How a nanobody's side chains meet the SpoOB-type sensor kinase protein

The target is the sensor kinase SpoOB-type protein from Alicyclobacillus, and the sequence used here may be only one domain of it. The binder is a nanobody, a single antibody domain that reaches its target mainly through three loops, CDR1, CDR2 and CDR3. Everything below, the structures as well as the effects on binding, comes from computation and not from the bench.

Target sequence: MPNGEPQPSPAAQFRTHRHDVLNELQLIRAYLQMERPAQAVAVVDRLSTWLQSLTTWQISAGAFGEQLMWTAAVCPHVLLDSFTCQIPPVDDVVEQFCRWLKMWNDELSIRGQRGRLCVTVDQSGFRIMCSDEEVVKRIDEWTGAYPDLDFVVNRW

The site combines several kinds of surface. Helices supply D92, V93, Q96, V136, I139 and T143, strands supply R127 and the run from D150 to V153, and loops supply V90, Q123, S124, P147 and D148. Acidic residues (D92, D148, D150) therefore lie near oily ones (V93, V136, I139, V152), with the basic R127 also in reach.

Starting nanobody sequence: QVKLQESGGGLVQPGGSLRLSCASSVPLRKISYTGWYRQAPGKQRELVAGIRRSGSTHYADSVKGRFTISRDDAKNTVFLQMNSLTTEDTAVYYCNANVIINGELYVYWGQGTQVTVSS

Here is the predicted structure of the unmutated complex.
């Protein structure tokens, strides 16, 4: 109970997703008005990359419920490279993953960064490989907060 | 260097019970997952039961209600209590552990302990 935040409704997550996309479009327009087309193109590229990552989520993880999909949709700083499921995930483990994903997205946002993510789901839970240079320093903290998530070093 | 040592196997009559132990050379909190697997002659190794770092458990359908996996963190040991044994449970039982060390995944196996159910 104390560690579980209520999940936002799908309607609230939809509004957040829409606002994030609209903010990127407004930024593109602003850079064009300021005669800074290289910066406008950079915004287009990062928005396009994120929206393509949501397609990867839908294709590889969409069968495992809308909680995963809507969480990904409100995490614009995280790009999914792969999601491989060997057994269907259990709800408690999915909930832990979604809490971690939102927390990681928020940290990346503060640092002005984006991260890449590979996920494997098996009997031990979620095995997460993330492109965070501090992941080795965070393993003990994250393992304590999210006991059914395993964090491994990125080997991209 | 994680070592897993199984014990507790043996010969038992149908309907009997055995308790297997898997002693770990490292604290169980460092192990993300411990599983018991079994392999009968001529068959593939199959998962019997597992316990995650959180303490949640899962079982193969063939053993639900008869087998119980548990752990004792103070003894660094995972147990498999096997009740109501049948000849179909005859196999070598292996302990397995997934361990993350500095972001690296390692999978360790014990040497196995024989369980024979025979009338």
């Amino acid at each position: 109970m104390p560690n579980g935040e209520p999940q936002p409704s799908p309607a609230a997550q939809f509004r957040t997703h829409r606002h994030d996309v609209l903010n990127e479009l407004q930024l593109i327009r602003a850079y064009l008005q300021m005669e800074r087309p290289a910066q406008a193109v950079a915004v287009v590229d990062r928005l396009s990359t994120w929206l393509q990552s949501l397609t990867t989520w839908q294709i590889s993880a969409g069968a495992f419920g809308e909680q995963l999909m809507w969480t990904a949709a409100v995490c614009p700083h995280v790009l999914l490279d792969s999601f491989t499921c060997q057994i269907p995930p259990v709800d408690d483990v999915v909930e832990q993953f979604c809490r971690w994903l939102k927390m990681w997205n928020d940290e990346l946002s503060i640092r002005g960064q984006r991260g890449r993510l590979c996920v494997t789901v098996d009997q031990s839970g979620f095995r997460i490989m993330c492109s965070d240079e501090e992941v080795v320093k965070r393993i003990d903290e994250w393992t304590g907060a999210y006991p059914d998530l395993d964090f491994v070093v990125n080997r991209w | 260097q994680v070592k897993l040592q199984e014990s507790g196997g043996g010969l038992v009559q149908p309907g009997g019970s055995l308790r297997l132990s898997c002693a770990s050379s490292v604290p169980l909190r460092k192990i993300s997952y411990t599983g018991w697997y079994r392999q009968a002659p001529g068959k593939q190794r199959e998962l019997v039961a597992g316990i995650r770092r959180s303490g949640s458990t899962h079982y193969a359908d063939s053993v639900k209600g008869r087998f119980t996996i548990s752990r004792d963190d103070a003894k660094n040991t995972v147990f498999l209590q096997m009740n109501s044994l049948t000849t179909e449970d005859t196999a070598v039982y292996y302990c397995n552990a997934n361990v993350i060390i500095n972001g690296e995944l390692y999978v360790y196996w014990g040497q196995g302990t024989q369980v024979t159910v025979s009338s």

Residues in both chains are numbered straight along the sequence, not by an antibody scheme. In the starting model, CDR1 places S32 by the target's D150 and Y33 against Q123 and S124. In CDR2, R52 and S54 reach the loops, while R53 pairs with D150. In CDR3, the backbone of G103 bonds to the backbone of V153, E104 pairs with R155, and L105 rests on R127. This nanobody is the first template, the design that each new one is compared with.

The first design makes one swap in CDR2, S56R, and is predicted to be advantageous. S56 has no lasting contact with the target. R56 forms salt bridges with D92 and D148 and lies against V93. The likely reason is charge: a positive side chain now sits between two acids. This design becomes the template.

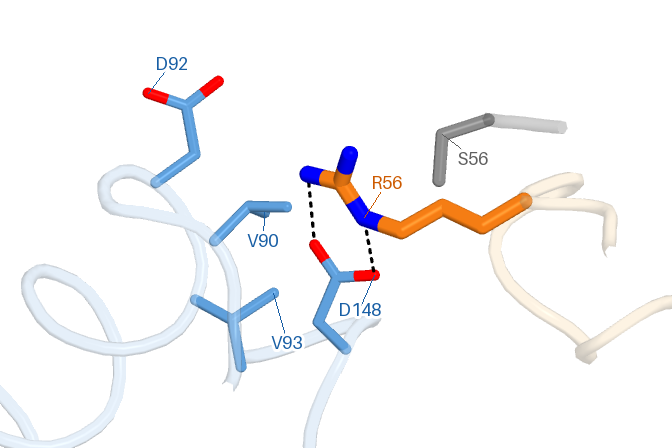
S56R beside target residues V90, D92, V93 and D148, with the old side chain in gray, the new one in orange and the target in blue. Each close-up shows one of several predicted models, with close polar atoms joined by dashes; only those that persist from model to model count as bonds in the text.

The next design swaps R56I in CDR2 together with N98T and N102L in CDR3, and is predicted to be severely damaging. In the template, R56 holds D92 and D148, while N98 and N102 touch the target only lightly. The model finds no dependable way to dock the new trio, so their contacts can't be read. Isoleucine has no charge to offer the two acids, which may be part of the problem, but the three swaps can't be separated. The template stays.

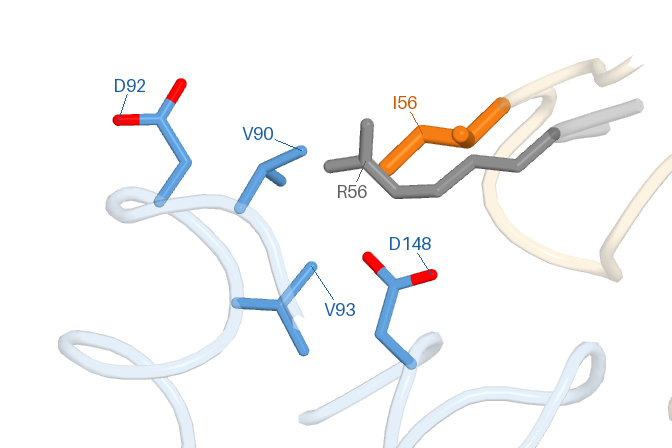
R56I beside target residues V90, D92, V93 and D148.

Two CDR2 swaps, S54L and R56Y, come next with L105I in CDR3, and the combination is predicted to be highly damaging. S54 hydrogen-bonds to D148 and rests on P147, R56 pairs with D92 and D148, and L105 makes slight contact with R127 and V152. Again the docked arrangement can't be trusted. Leucine and tyrosine both lack the positive charge, and leucine also lacks serine's hydroxyl, so lost polar pairing is a plausible cause. The template is unchanged.

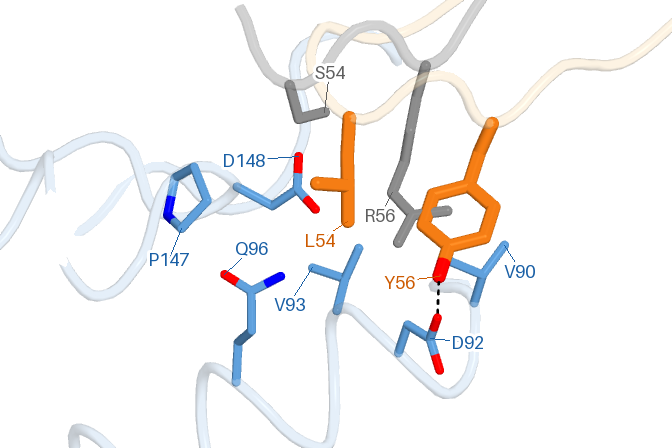
S54L and R56Y beside target residues V90, D92, V93, Q96, P147 and D148.

The following design carries R52K and R53K in CDR2 and L105Y in CDR3, and is predicted to be tolerated, with binding about level with the template. K52 gives up the bonds R52 made to the backbone of D122 and Q123, but gains one to the backbone of S124 and a salt bridge with D150. K53 loses R53's own link to D150 and keeps only a faint touch on T143. Y105 hydrogen-bonds to R127 and packs against it and V152. Gains and losses may roughly cancel. With no clear improvement, the template is kept.

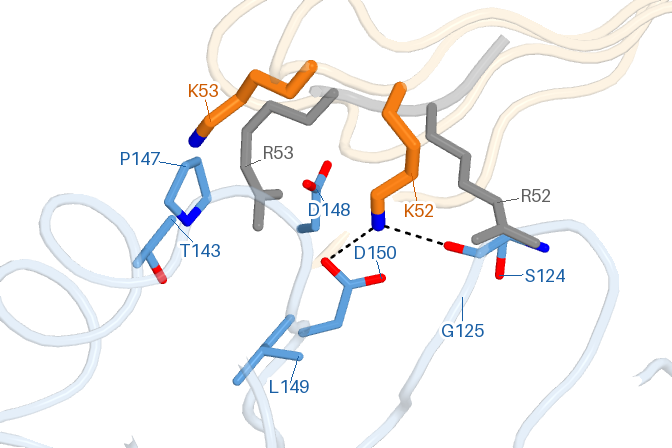
R52K and R53K beside target residues S124, G125, T143, P147, D148, L149 and D150.

Y33V in CDR1 is next combined with R56G and H58K in CDR2, a set predicted to be very damaging. Y33 and H58 both pack on Q123 in the template; V33 only grazes S124 and G125, and K58 only grazes I87. G56 touches nothing lasting. R52 shifts to pair with D92 and lets go of Q123, S124 and G125. Smaller or missing side chains probably leave the surface poorly covered, though no single swap can be blamed. The template carries on.

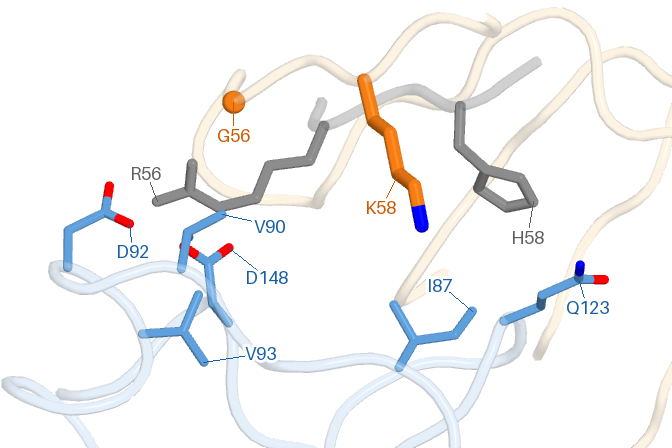
R56G and H58K beside target residues I87, V90, D92, V93, Q123 and D148.

The next design swaps S32R in CDR1 and R52K and R56K in CDR2, and it is predicted to be strongly damaging. S32 lies lightly against S124 and D150, R52 bonds to the backbone of D122 and Q123, and R56 bridges D92 and D148. All three new side chains are positive, yet no reliable docking emerges. R52K was tolerated in other company, so S32R or R56K, or the combination, looks the likelier source of trouble. The contacts can't settle it, and the template remains.

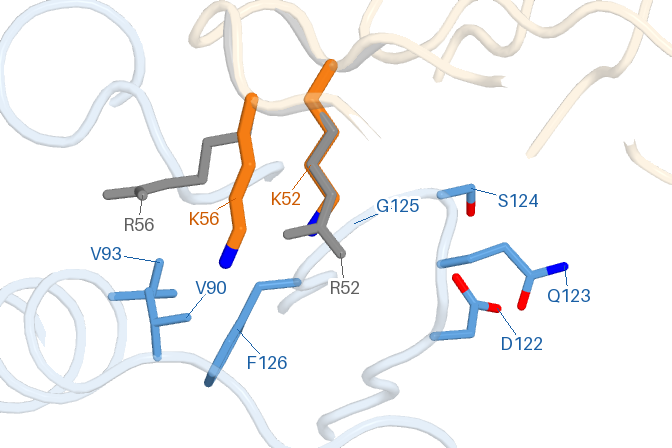
R52K and R56K, laid onto the earlier design's pose, beside target residues V90, V93, D122, Q123, S124, G125 and F126.

A single CDR3 swap, G103D, is predicted to be heavily damaging. The backbone bond between position 103 and V153 survives, and D103 now leans on I139 and V153. Elsewhere, R52 loses G125, H58 loses Q123 and I100 loses D150. A negative charge against oily residues is probably unfavorable. The template does not change.

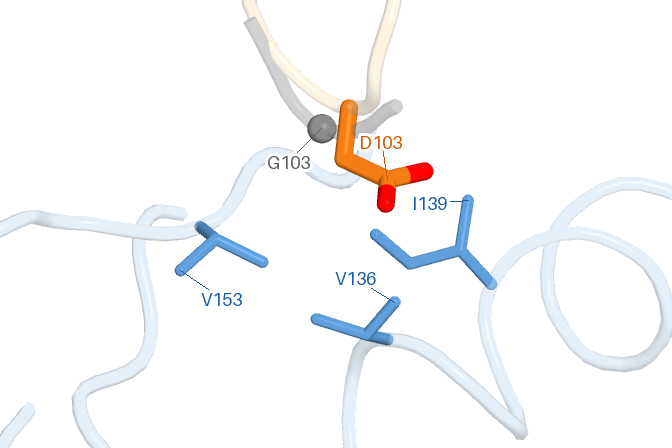
G103D beside target residues V136, I139 and V153.

Next come S32H in CDR1 and R53Y and H58Q in CDR2, together predicted to be profoundly damaging. In the template, R53 pairs with D150 and packs on T143, H58 packs on Q123, and S32 sits lightly by S124 and D150. No trustworthy pose is found for the new version. Tyrosine at 53 can't replace arginine's charge opposite D150, which may contribute, but the share of each swap is unknown. The template holds.

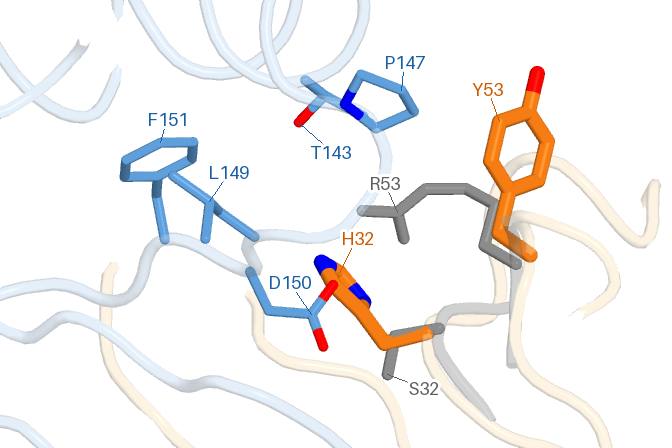
S32H and R53Y, laid onto the earlier design's pose, beside target residues T143, P147, L149, D150 and F151.

The design after that joins Y33I in CDR1 to R52N and R56Y in CDR2, and is predicted to be badly damaging. The template uses Y33 to cover Q123 and S124, R52 to bond with the backbone of D122 and Q123, and R56 to pair with D92 and D148. The variant's docking is too uncertain to show what replaces them. Two positive charges disappear near an acidic surface, a likely though unisolated cause. The template stands.

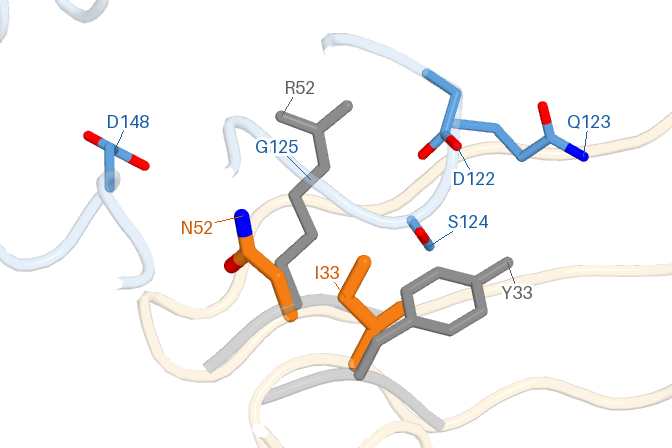
Y33I and R52N, laid onto the earlier design's pose, beside target residues D122, Q123, S124, G125 and D148.

K30Y in CDR1, R52K in CDR2 and L105Y in CDR3 form the next design, which is predicted to be advantageous. K52 bonds to the backbone of S124 and pairs with D150, while Y105 hydrogen-bonds to R127 and packs on it and V152. Y37 and N98 also gain bonds, to Q123 and S124, while R53 loosens its hold on T143 and L149. The earlier, merely tolerated design shared R52K and L105Y, but had R53K and lacked K30Y. The difference thus lies in K30Y, in keeping R53, or in both. Y30 has no lasting contact, so the contacts don't explain what it adds. This design becomes the template.

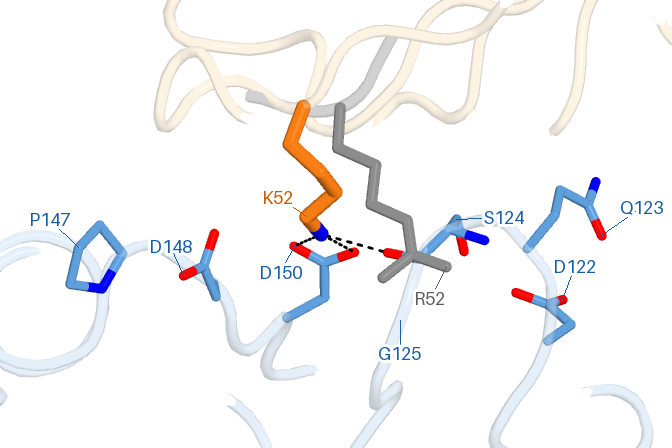
R52K beside target residues D122, Q123, S124, G125, P147, D148 and D150.

N98K, a lone swap in CDR3, is predicted to be damaging. K98 keeps the hydrogen bond to S124 and even packs on it, but the neighbors suffer: Y33 and Y37 lose contacts with Q123, and K52 loses its bond to the backbone of S124. Lysine's longer side chain may crowd this spot. The template is retained.

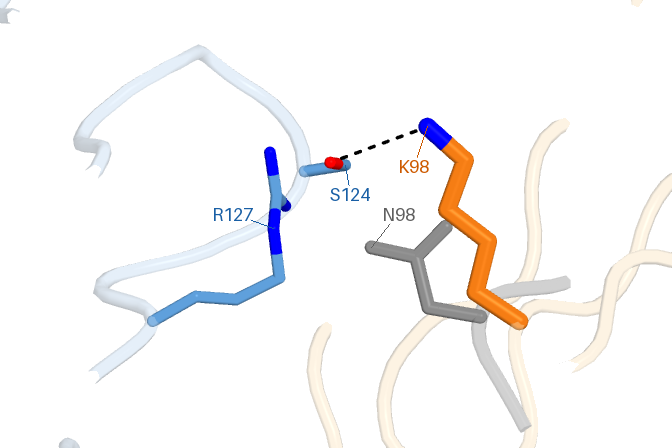
N98K beside target residues S124 and R127.

The next design combines R53K in CDR2 with N98K and E104I in CDR3, and is predicted to be damaging. K98 now pairs with D122 but lies near the positive R127, a likely source of repulsion. K53 touches T143 faintly, much as R53 did, and I104 brushes V153 and N154 where E104 had no steady partner. N98K is damaging alone, so it may account for much of this, but the other swaps aren't cleared. The template stays in place.

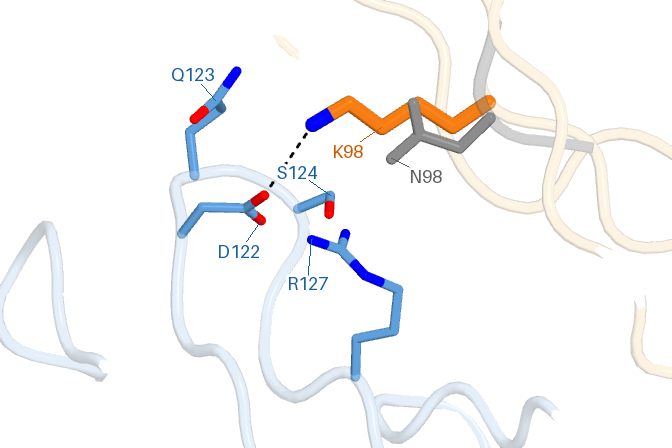
N98K beside target residues D122, Q123, S124 and R127.

S54A, a single swap in CDR2, is predicted to be damaging. A54 still packs on P147, but the hydrogen bond from S54 to D148 is gone. Alanine has no hydroxyl to make it, which is the simplest explanation. The template is kept.

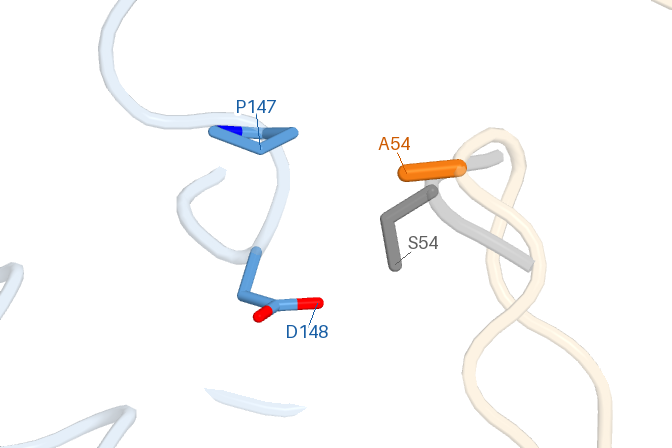
S54A beside target residues P147 and D148.

R56A and H58F in CDR2 are then paired with I100V in CDR3, and the result is predicted to be extremely damaging. The template's R56 pairs with D92 and D148, H58 bonds to the backbone of Q123, and I100 packs on D150 and V152. The variant yields no docking worth interpreting. Alanine can't form R56's salt bridges, a probable contributor, but the swaps were not tested apart. The template is unaltered.

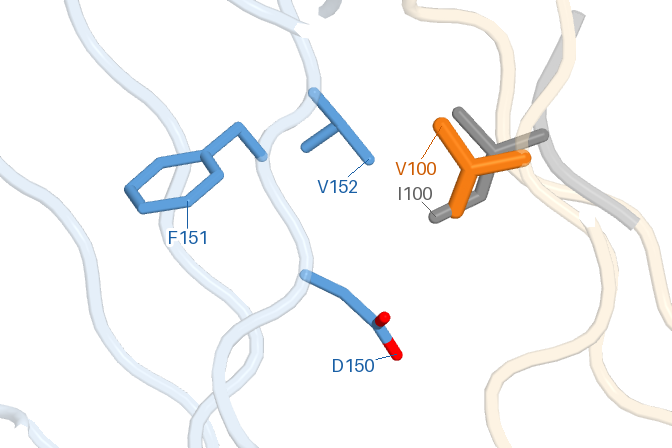
I100V beside target residues D150, F151 and V152.

The next design brings S54A in CDR2 together with G103N and Y105D in CDR3, and is predicted to be drastically damaging. S54 bonds to D148, G103 meets V153 through its backbone, and Y105 both bonds to and packs on R127. The model no longer gives a believable complex. S54A alone does less harm, so the CDR3 swaps probably add to it; aspartate, for one, lacks tyrosine's aromatic ring. The template is not replaced.

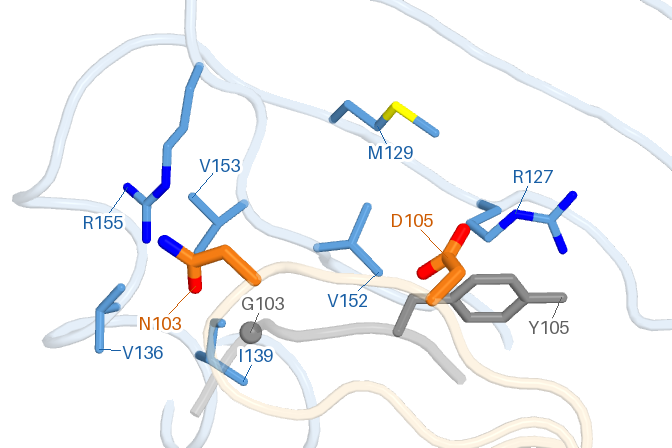
G103N and Y105D, laid onto the earlier design's pose, beside target residues R127, M129, V136, I139, V152, V153 and R155.

The best design overall is therefore the one carrying K30Y, R52K, S56R and L105Y. It is predicted to bind far better than the starting nanobody, and its modelled interface earns moderate confidence.

Best nanobody sequence: QVKLQESGGGLVQPGGSLRLSCASSVPLRYISYTGWYRQAPGKQRELVAGIKRSGRTHYADSVKGRFTISRDDAKNTVFLQMNSLTTEDTAVYYCNANVIINGEYYVYWGQGTQVTVSS

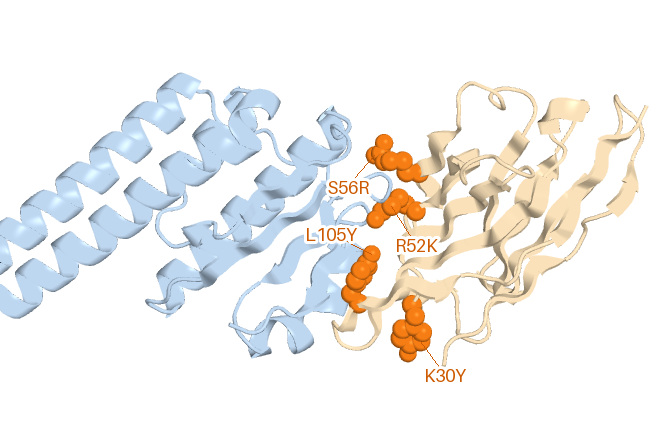
The whole complex, with the target in pale blue, the nanobody in pale orange and the swapped side chains as orange spheres.

What does this target want from a binder? The predictions favor a positive CDR2 facing its acids. Arginine at 56, between D92 and D148, has the clearest support, since adding it alone helps. Every design that replaces it fares far worse, even one with lysine, though always alongside other swaps. At 52, lysine works near D150 and S124 in the best design, and arginine served before it. Position 54 favors a small side chain with a hydroxyl for D148.

In CDR3, glycine at 103 suits the tight meeting with V153, and an acid there is best avoided. Asparagine at 98 is favored over lysine. Tyrosine at 105 fits R127 and V152, though its benefit was never isolated. Y33, H58 and I100 appear worth keeping for their contacts with Q123, D150 and V152, but their replacements were tested only in groups. The value of Y30 remains unexplained.